Engineer: The target is a MobC family plasmid mobilization relaxosome protein from Ruminococcus sp.

Target sequence: MPMAKDTVERKIYFDRKEWNEVCRRAEITGKKPNKFVREMAVFGEVKYYDISAYLSLVYDLRSIGENVNQIAKVANSTKSVYEKDVMDLKTELKKLEGVFENYFKELEYVPIE

Starting minibinder: MIELIEELIEEIIELLELMEEGAPASEIKRQARIILELIPIIEAEADEEIRRERRGRGGRRHQ

Here is the predicted structure of the unmutated complex.
Amino acid sequence: MPMAKDTVERKIYFDRKEWNEVCRRAEITGKKPNKFVREMAVFGEVKYYDISAYLSLVYDLRSIGENVNQIAKVANSTKSVYEKDVMDLKTELKKLEGVFENYFKELEYVPIE
Amino acid sequence: MIELIEELIEEIIELLELMEEGAPASEIKRQARIILELIPIIEAEADEEIRRERRGRGGRRHQ
Repeated sequence: MPMAKDTVERKIYFDRKEWNEVCRRAEITGKKPNKFVREMAVFGEVKYYDISAYLSLVYDLRSIGENVNQIAKVANSTKSVYEKDVMDLKTELKKLEGVFENYFKELEYVPIE
Repeated sequence: MIELIEELIEEIIELLELMEEGAPASEIKRQARIILELIPIIEAEADEEIRRERRGRGGRRHQ
């Protein structure tokens, strides 16, 4: 008796670098790439970034862009103008580093060894 | 995303170093341009993730 499969077919596109990495990870686990992908999708851990992290990032990017644009406009100005712009940019860099460390770096997938 | 944010951080540090060294305006403007071109790339990816989260989970996108 032929077996009816209760399955769903989906097309997923990978760029070449992505597929090479999938294959590399599958080899480490001793699995064929398609089986590896299916098992990771079904049984693996998916990290969901808080939307507030992306909103914080967008806000910081806009502030950094304003500061850098001001620096570009006032290049050739006195050193005192650069000192304030440097301090402002350092402040914005600290904010960006905080968003990165607290929301993106810590929420990344645990690698498969 | 992580790699883009790391690159942006490195480019900002480079701009700060140029300003501290008193580099010529042309070098400062060139470095500023690099940063200003990178920001919209990261912003677009972040905006897409925000839209994805608001729609619920969607499929992956590849170009």

Analyst: Every structure and effect on binding here is computed from a model of the interface, not measured.

Engineer: What does E53M do? This glutamate in the binder's second helix rests against target I51.

Analyst: It gives a better predicted binder, which becomes the current lead. M53 keeps I51 and also reaches target D50 and Y54. Methionine probably suits this largely nonpolar patch, and it removes a negative charge near D50.

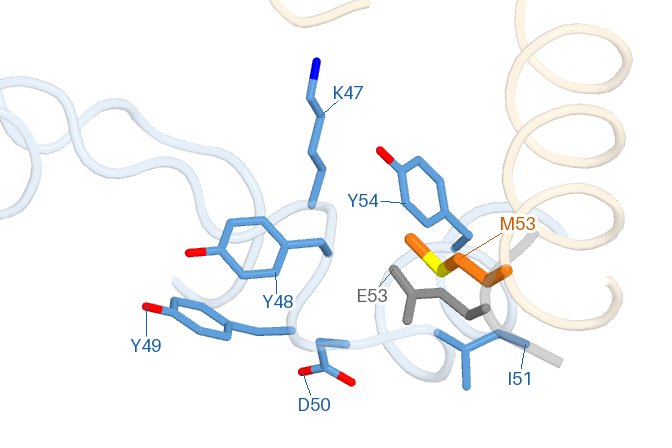
E53M near target D50, I51 and Y54, with the old side chain gray, the new one orange and target residues blue. In every panel, a dashed line is a polar contact in that particular model; the text follows the consensus of the predictions, so the two can differ.

Engineer: And L15W+E43L? In the first helix, L15 touches target V68 and L89. In the second, E43 meets target V58 and forms a salt bridge with R62.

Analyst: This is a far poorer predicted binder, with no reliable placement on the target, so the current lead stays. Tryptophan may be too bulky, and leucine cannot form the salt bridge, but the two effects cannot be separated.

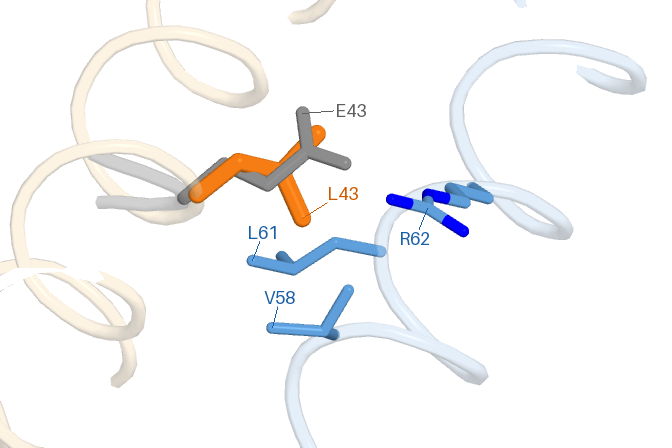
E43L overlaid on the earlier pose, beside target V58, L61 and R62.

Engineer: What about L16I+D47L? L16 lies against target V86, L89 and K90, while D47 only grazes V58.

Analyst: The pair makes a better predicted binder and is carried forward. I16 keeps L89 and K90 but gives up V86, and L47 settles against V58. Replacing a charge beside that valine with a hydrophobic group plausibly helps, though neither substitution appears alone.

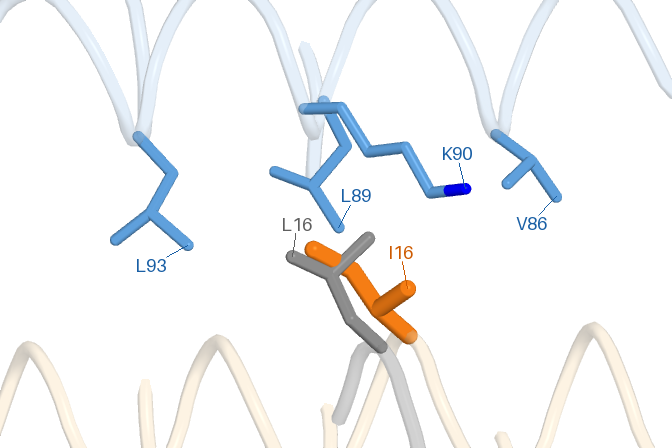
L16I among target V86, L89, K90 and L93.

Engineer: How does E49Q+M53E fare? Binder E49 touches target Y54, and M53 covers Y49, D50, I51 and Y54.

Analyst: The model can no longer place it with confidence, making it a much poorer predicted binder, and both are dropped. Losing methionine's nonpolar contacts probably hurts, but the starting design docks with E53, so that does not explain the whole decline.

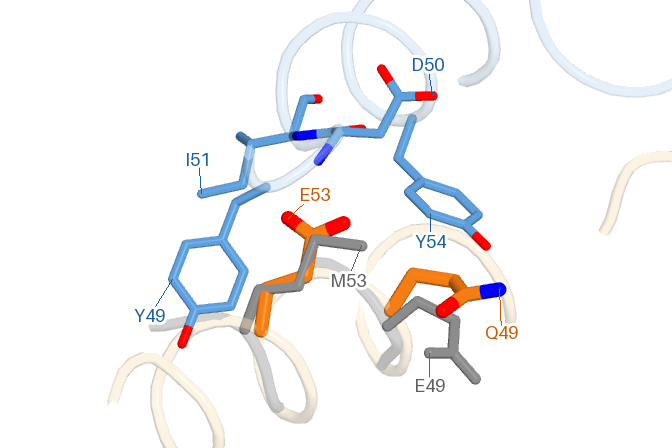
E49Q+M53E superimposed on the earlier pose, near target Y49, D50, I51 and Y54.

Engineer: Take I5F+E49I. Binder I5 sits against target L57, F100 and F104, and E49 against Y54.

Analyst: That is a poorer predicted binder, so the current lead holds. F5 adds target L96 and V99, and I49 keeps Y54, while binder M1 loses Y54. The ring may crowd its site, or branched isoleucine may fit badly at 49; the contacts do not say which.

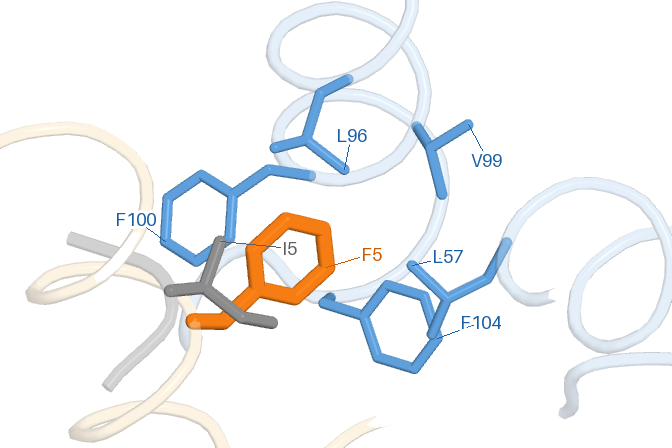
I5F with target L57, L96, V99, F100 and F104.

Engineer: What happens with L15E+E20Q? L15 contacts target V68 and L89, and E20 touches V86 and pairs with K90.

Analyst: It is about as good a predicted binder as the current lead, which remains. E15 retains only L89, and Q20 keeps V86 without the salt bridge. Neither the leucine nor that charge pair appears essential.

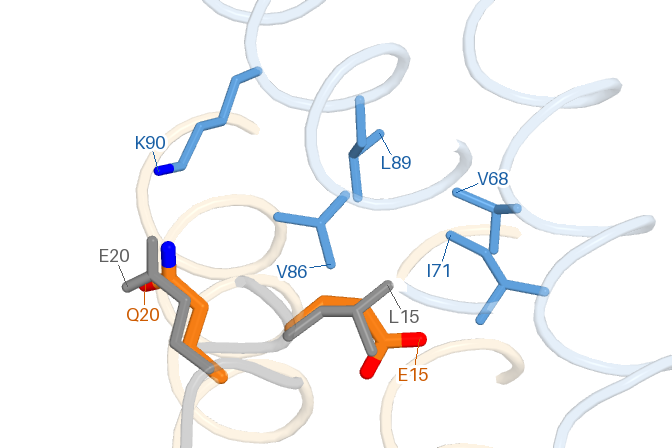
L15E+E20Q near target V68, I71, V86, L89 and K90.

Engineer: And I39Q+E49M? In the second helix, I39 meets target L61 and I64, and E49 meets Y54.

Analyst: Predicted binding hardly moves, and neither is kept. Q39 loses I64 but stays against L61 and hydrogen bonds to its backbone, perhaps offsetting the loss. M49 still touches Y54.

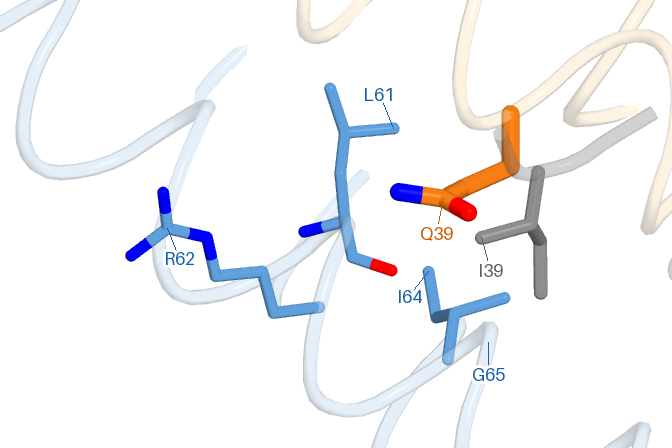
I39Q beside target L61, R62, I64 and G65.

Engineer: How about E20Y+A46L? E20 has its contacts with target V86 and K90, while A46 just brushes Y54, L57 and V58.

Analyst: A poorer predicted binder results, and it is set aside. Y20 trades the salt bridge for a hydrogen bond to K90, and L46 presses against Y54, L57 and V58. Elsewhere, binder I5, L8 and M53 lose target L57, L96 and D50, respectively. The added bulk may nudge the helices out of place.

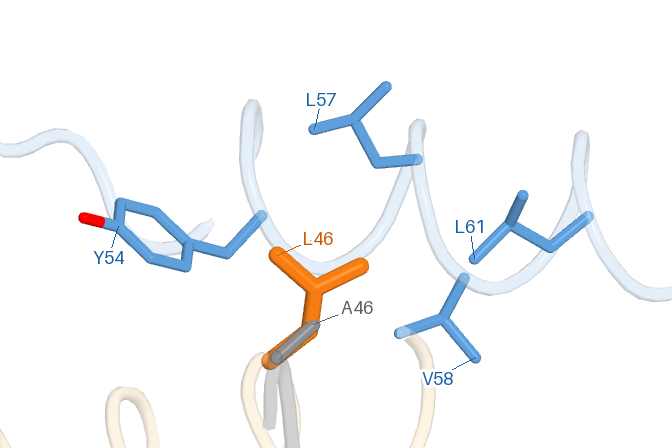
A46L facing target Y54, L57, V58 and L61.

Engineer: What does E49N do alone, given E49's contact with target Y54?

Analyst: It is neither a better nor a poorer predicted binder, so E49 stays. N49 keeps Y54, and binder K29 picks up target A72. The charge at 49 seems dispensable.

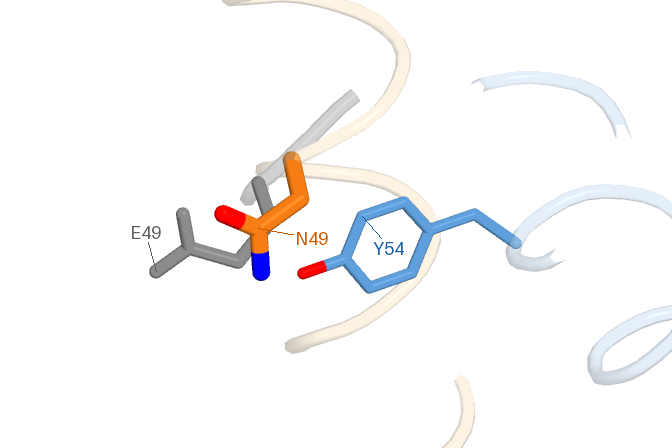
E49N next to target Y54.

Engineer: Consider L15F+I39S. L15 lies on target V68 and L89, and I39 on L61 and I64.

Analyst: Here the predicted binder is far poorer, with no dependable docking, and the current lead stands. Both designs with an aromatic at 15 lose their placement while glutamate is tolerated, suggesting a size limit. Each carries another substitution, though, and serine may leave a gap that glutamine fills at 39.

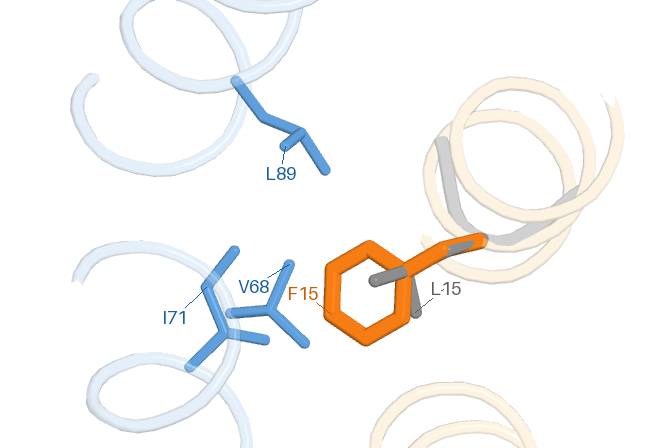
L15F laid over the earlier pose, near target V68, I71 and L89.

Engineer: And R57L+R60G, in the binder's tail? R57 skims target I51, and R60 has no consistent contact.

Analyst: This is a comparable predicted binder and is not adopted. Neither new residue holds on to the target, so these arginines probably contribute little.

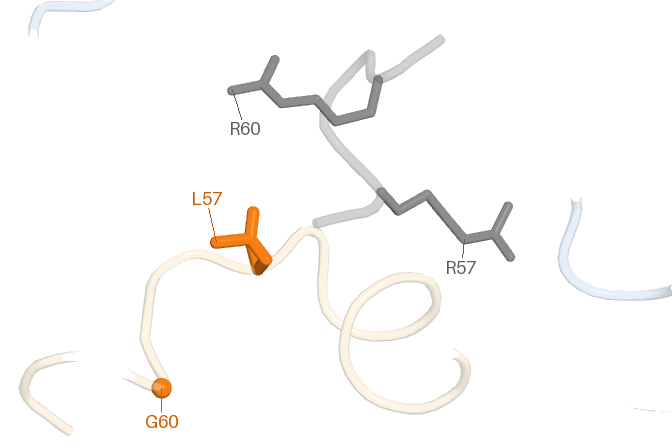
R57L+R60G with the old binder overlaid on the new pose and no target residue close enough to draw.

Engineer: What of M19A+G59P? M19, in the first helix, contacts target I71, V81 and V86. G59, in the tail, has no lasting partner.

Analyst: Together they yield a better predicted binder, now the current lead. A19 only lightly meets V81 and V86, P59 grazes target Y49, and binder A25 gains target K79. A smaller residue may let this end settle, or proline may restrain the tail; neither can take the credit alone.

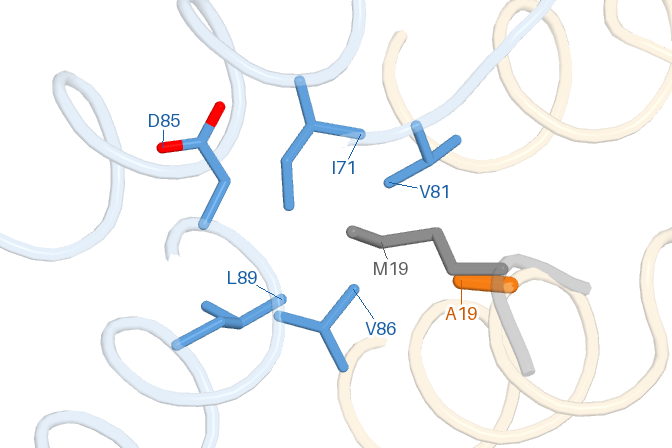
M19A near target I71, V81, D85, V86 and L89.

Engineer: How does G58P+H62N compare? Neither tail residue keeps in touch with the target.

Analyst: It is an essentially equivalent predicted binder, so nothing is carried forward. P58 stays unengaged and N62 only brushes target E106, probably too little to matter.

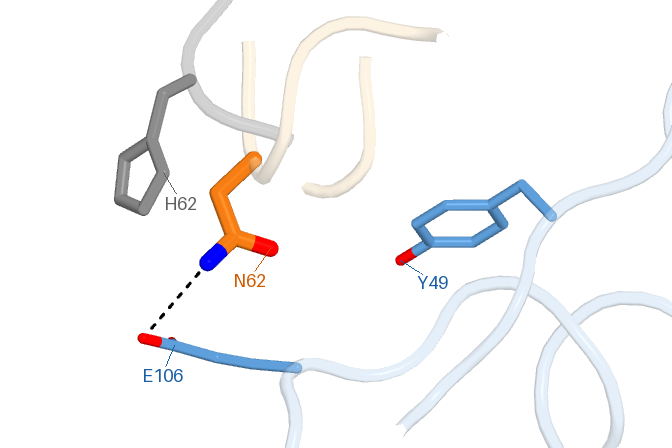
H62N near target Y49 and E106, with the old binder laid over the new pose.

Engineer: And M1V+A46Q? Binder M1 touches target Y54, and A46 sits lightly by Y54, L57 and V58.

Analyst: The design is a much poorer predicted binder and is discarded. V1 has no stable contact, while Q46 lies against Y54 and L57. As with leucine, a larger residue at 46 may obstruct close approach, though losing M1 could also matter.

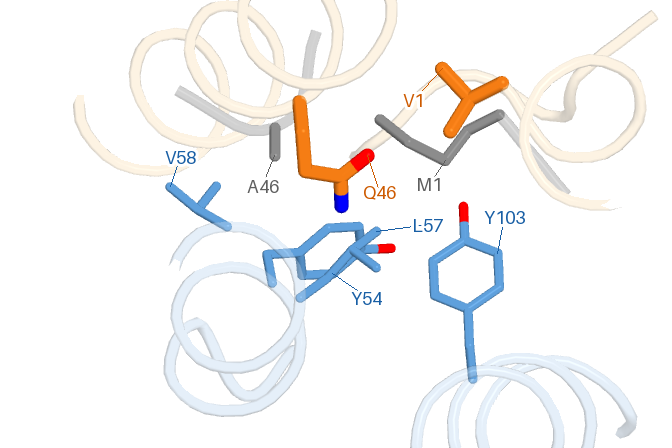
M1V+A46Q with target Y54, L57, V58 and Y103.

Engineer: What about I9V+R54L? Binder I9 contacts target L93, L96, E97 and F100, and R54 rests on I51.

Analyst: It comes out a poorer predicted binder, leaving the current lead in place. V9 loses E97 and F100, L54 scarcely reaches I51, and contacts rearrange around target N76 and K79. Both shorter side chains may simply lack the reach.

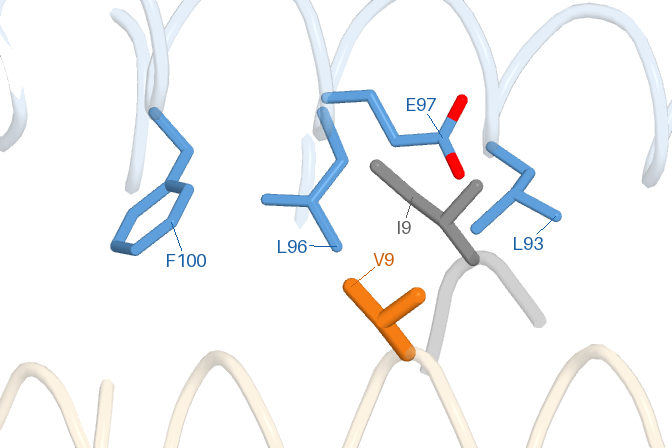
I9V among target L93, L96, E97 and F100.

Engineer: And A25S? This second-helix alanine touches target A75 and K79.

Analyst: As a predicted binder it is about level with the current lead, so alanine stays. S25 keeps both contacts, suggesting room for a small hydroxyl.

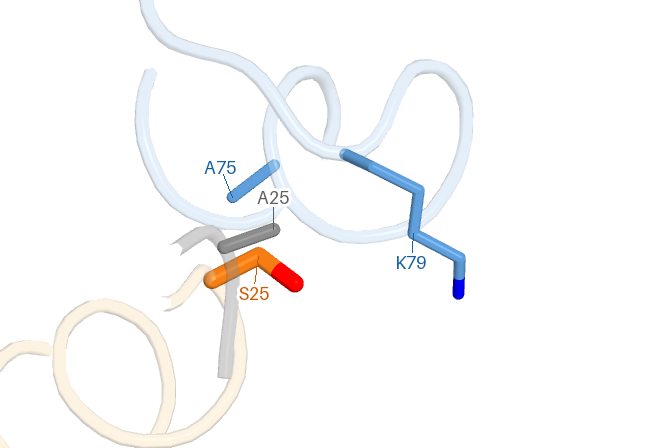
A25S beside target A75 and K79.

Engineer: Which design is best overall?

Analyst: The one carrying E53M, L16I+D47L and M19A+G59P. It is a far better predicted binder than the start, with a confidently modelled interface.

Its sequence: MIELIEELIEEIIELIELAEEGAPASEIKRQARIILELIPIIEAEALEEIRRMRRGRGPRRHQ

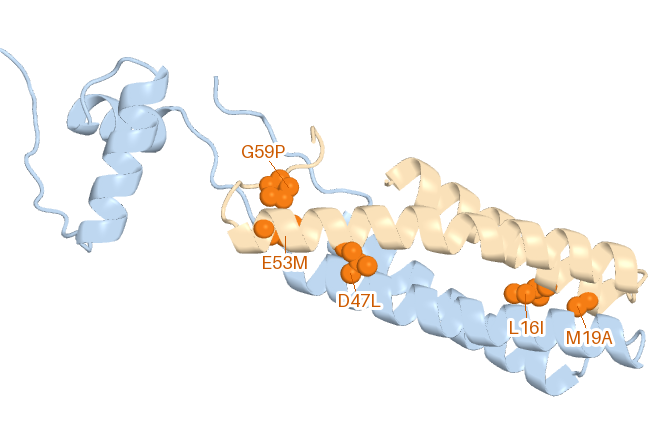
The final complex, with the target pale blue, the binder pale orange and side chains that differ from the start as orange spheres.

Engineer: What does this target want from a binder?

Analyst: The predictions favor two helices laying aliphatic side chains along its hydrophobic face. In the first, binder I5, I9, I12, L15 and I16 cover a strip including target F100, L96, L93 and L89. In the second, I35, L36, I39, I42, L47 and I50 run from target V68 past L61 and V58 to Y54. The clearest single gain is methionine at 53, against target I51 and Y54.

Binder E20 and E43 form salt bridges with target K90 and R62, though the first appears optional. Positions 25 and 49 and the tail accept some variation. With the caveat that the evidence comes from paired substitutions, the predictions favor small residues at 19 and 46, and avoiding aromatics at 5 and 15 or shorter side chains at 1, 9 and 54.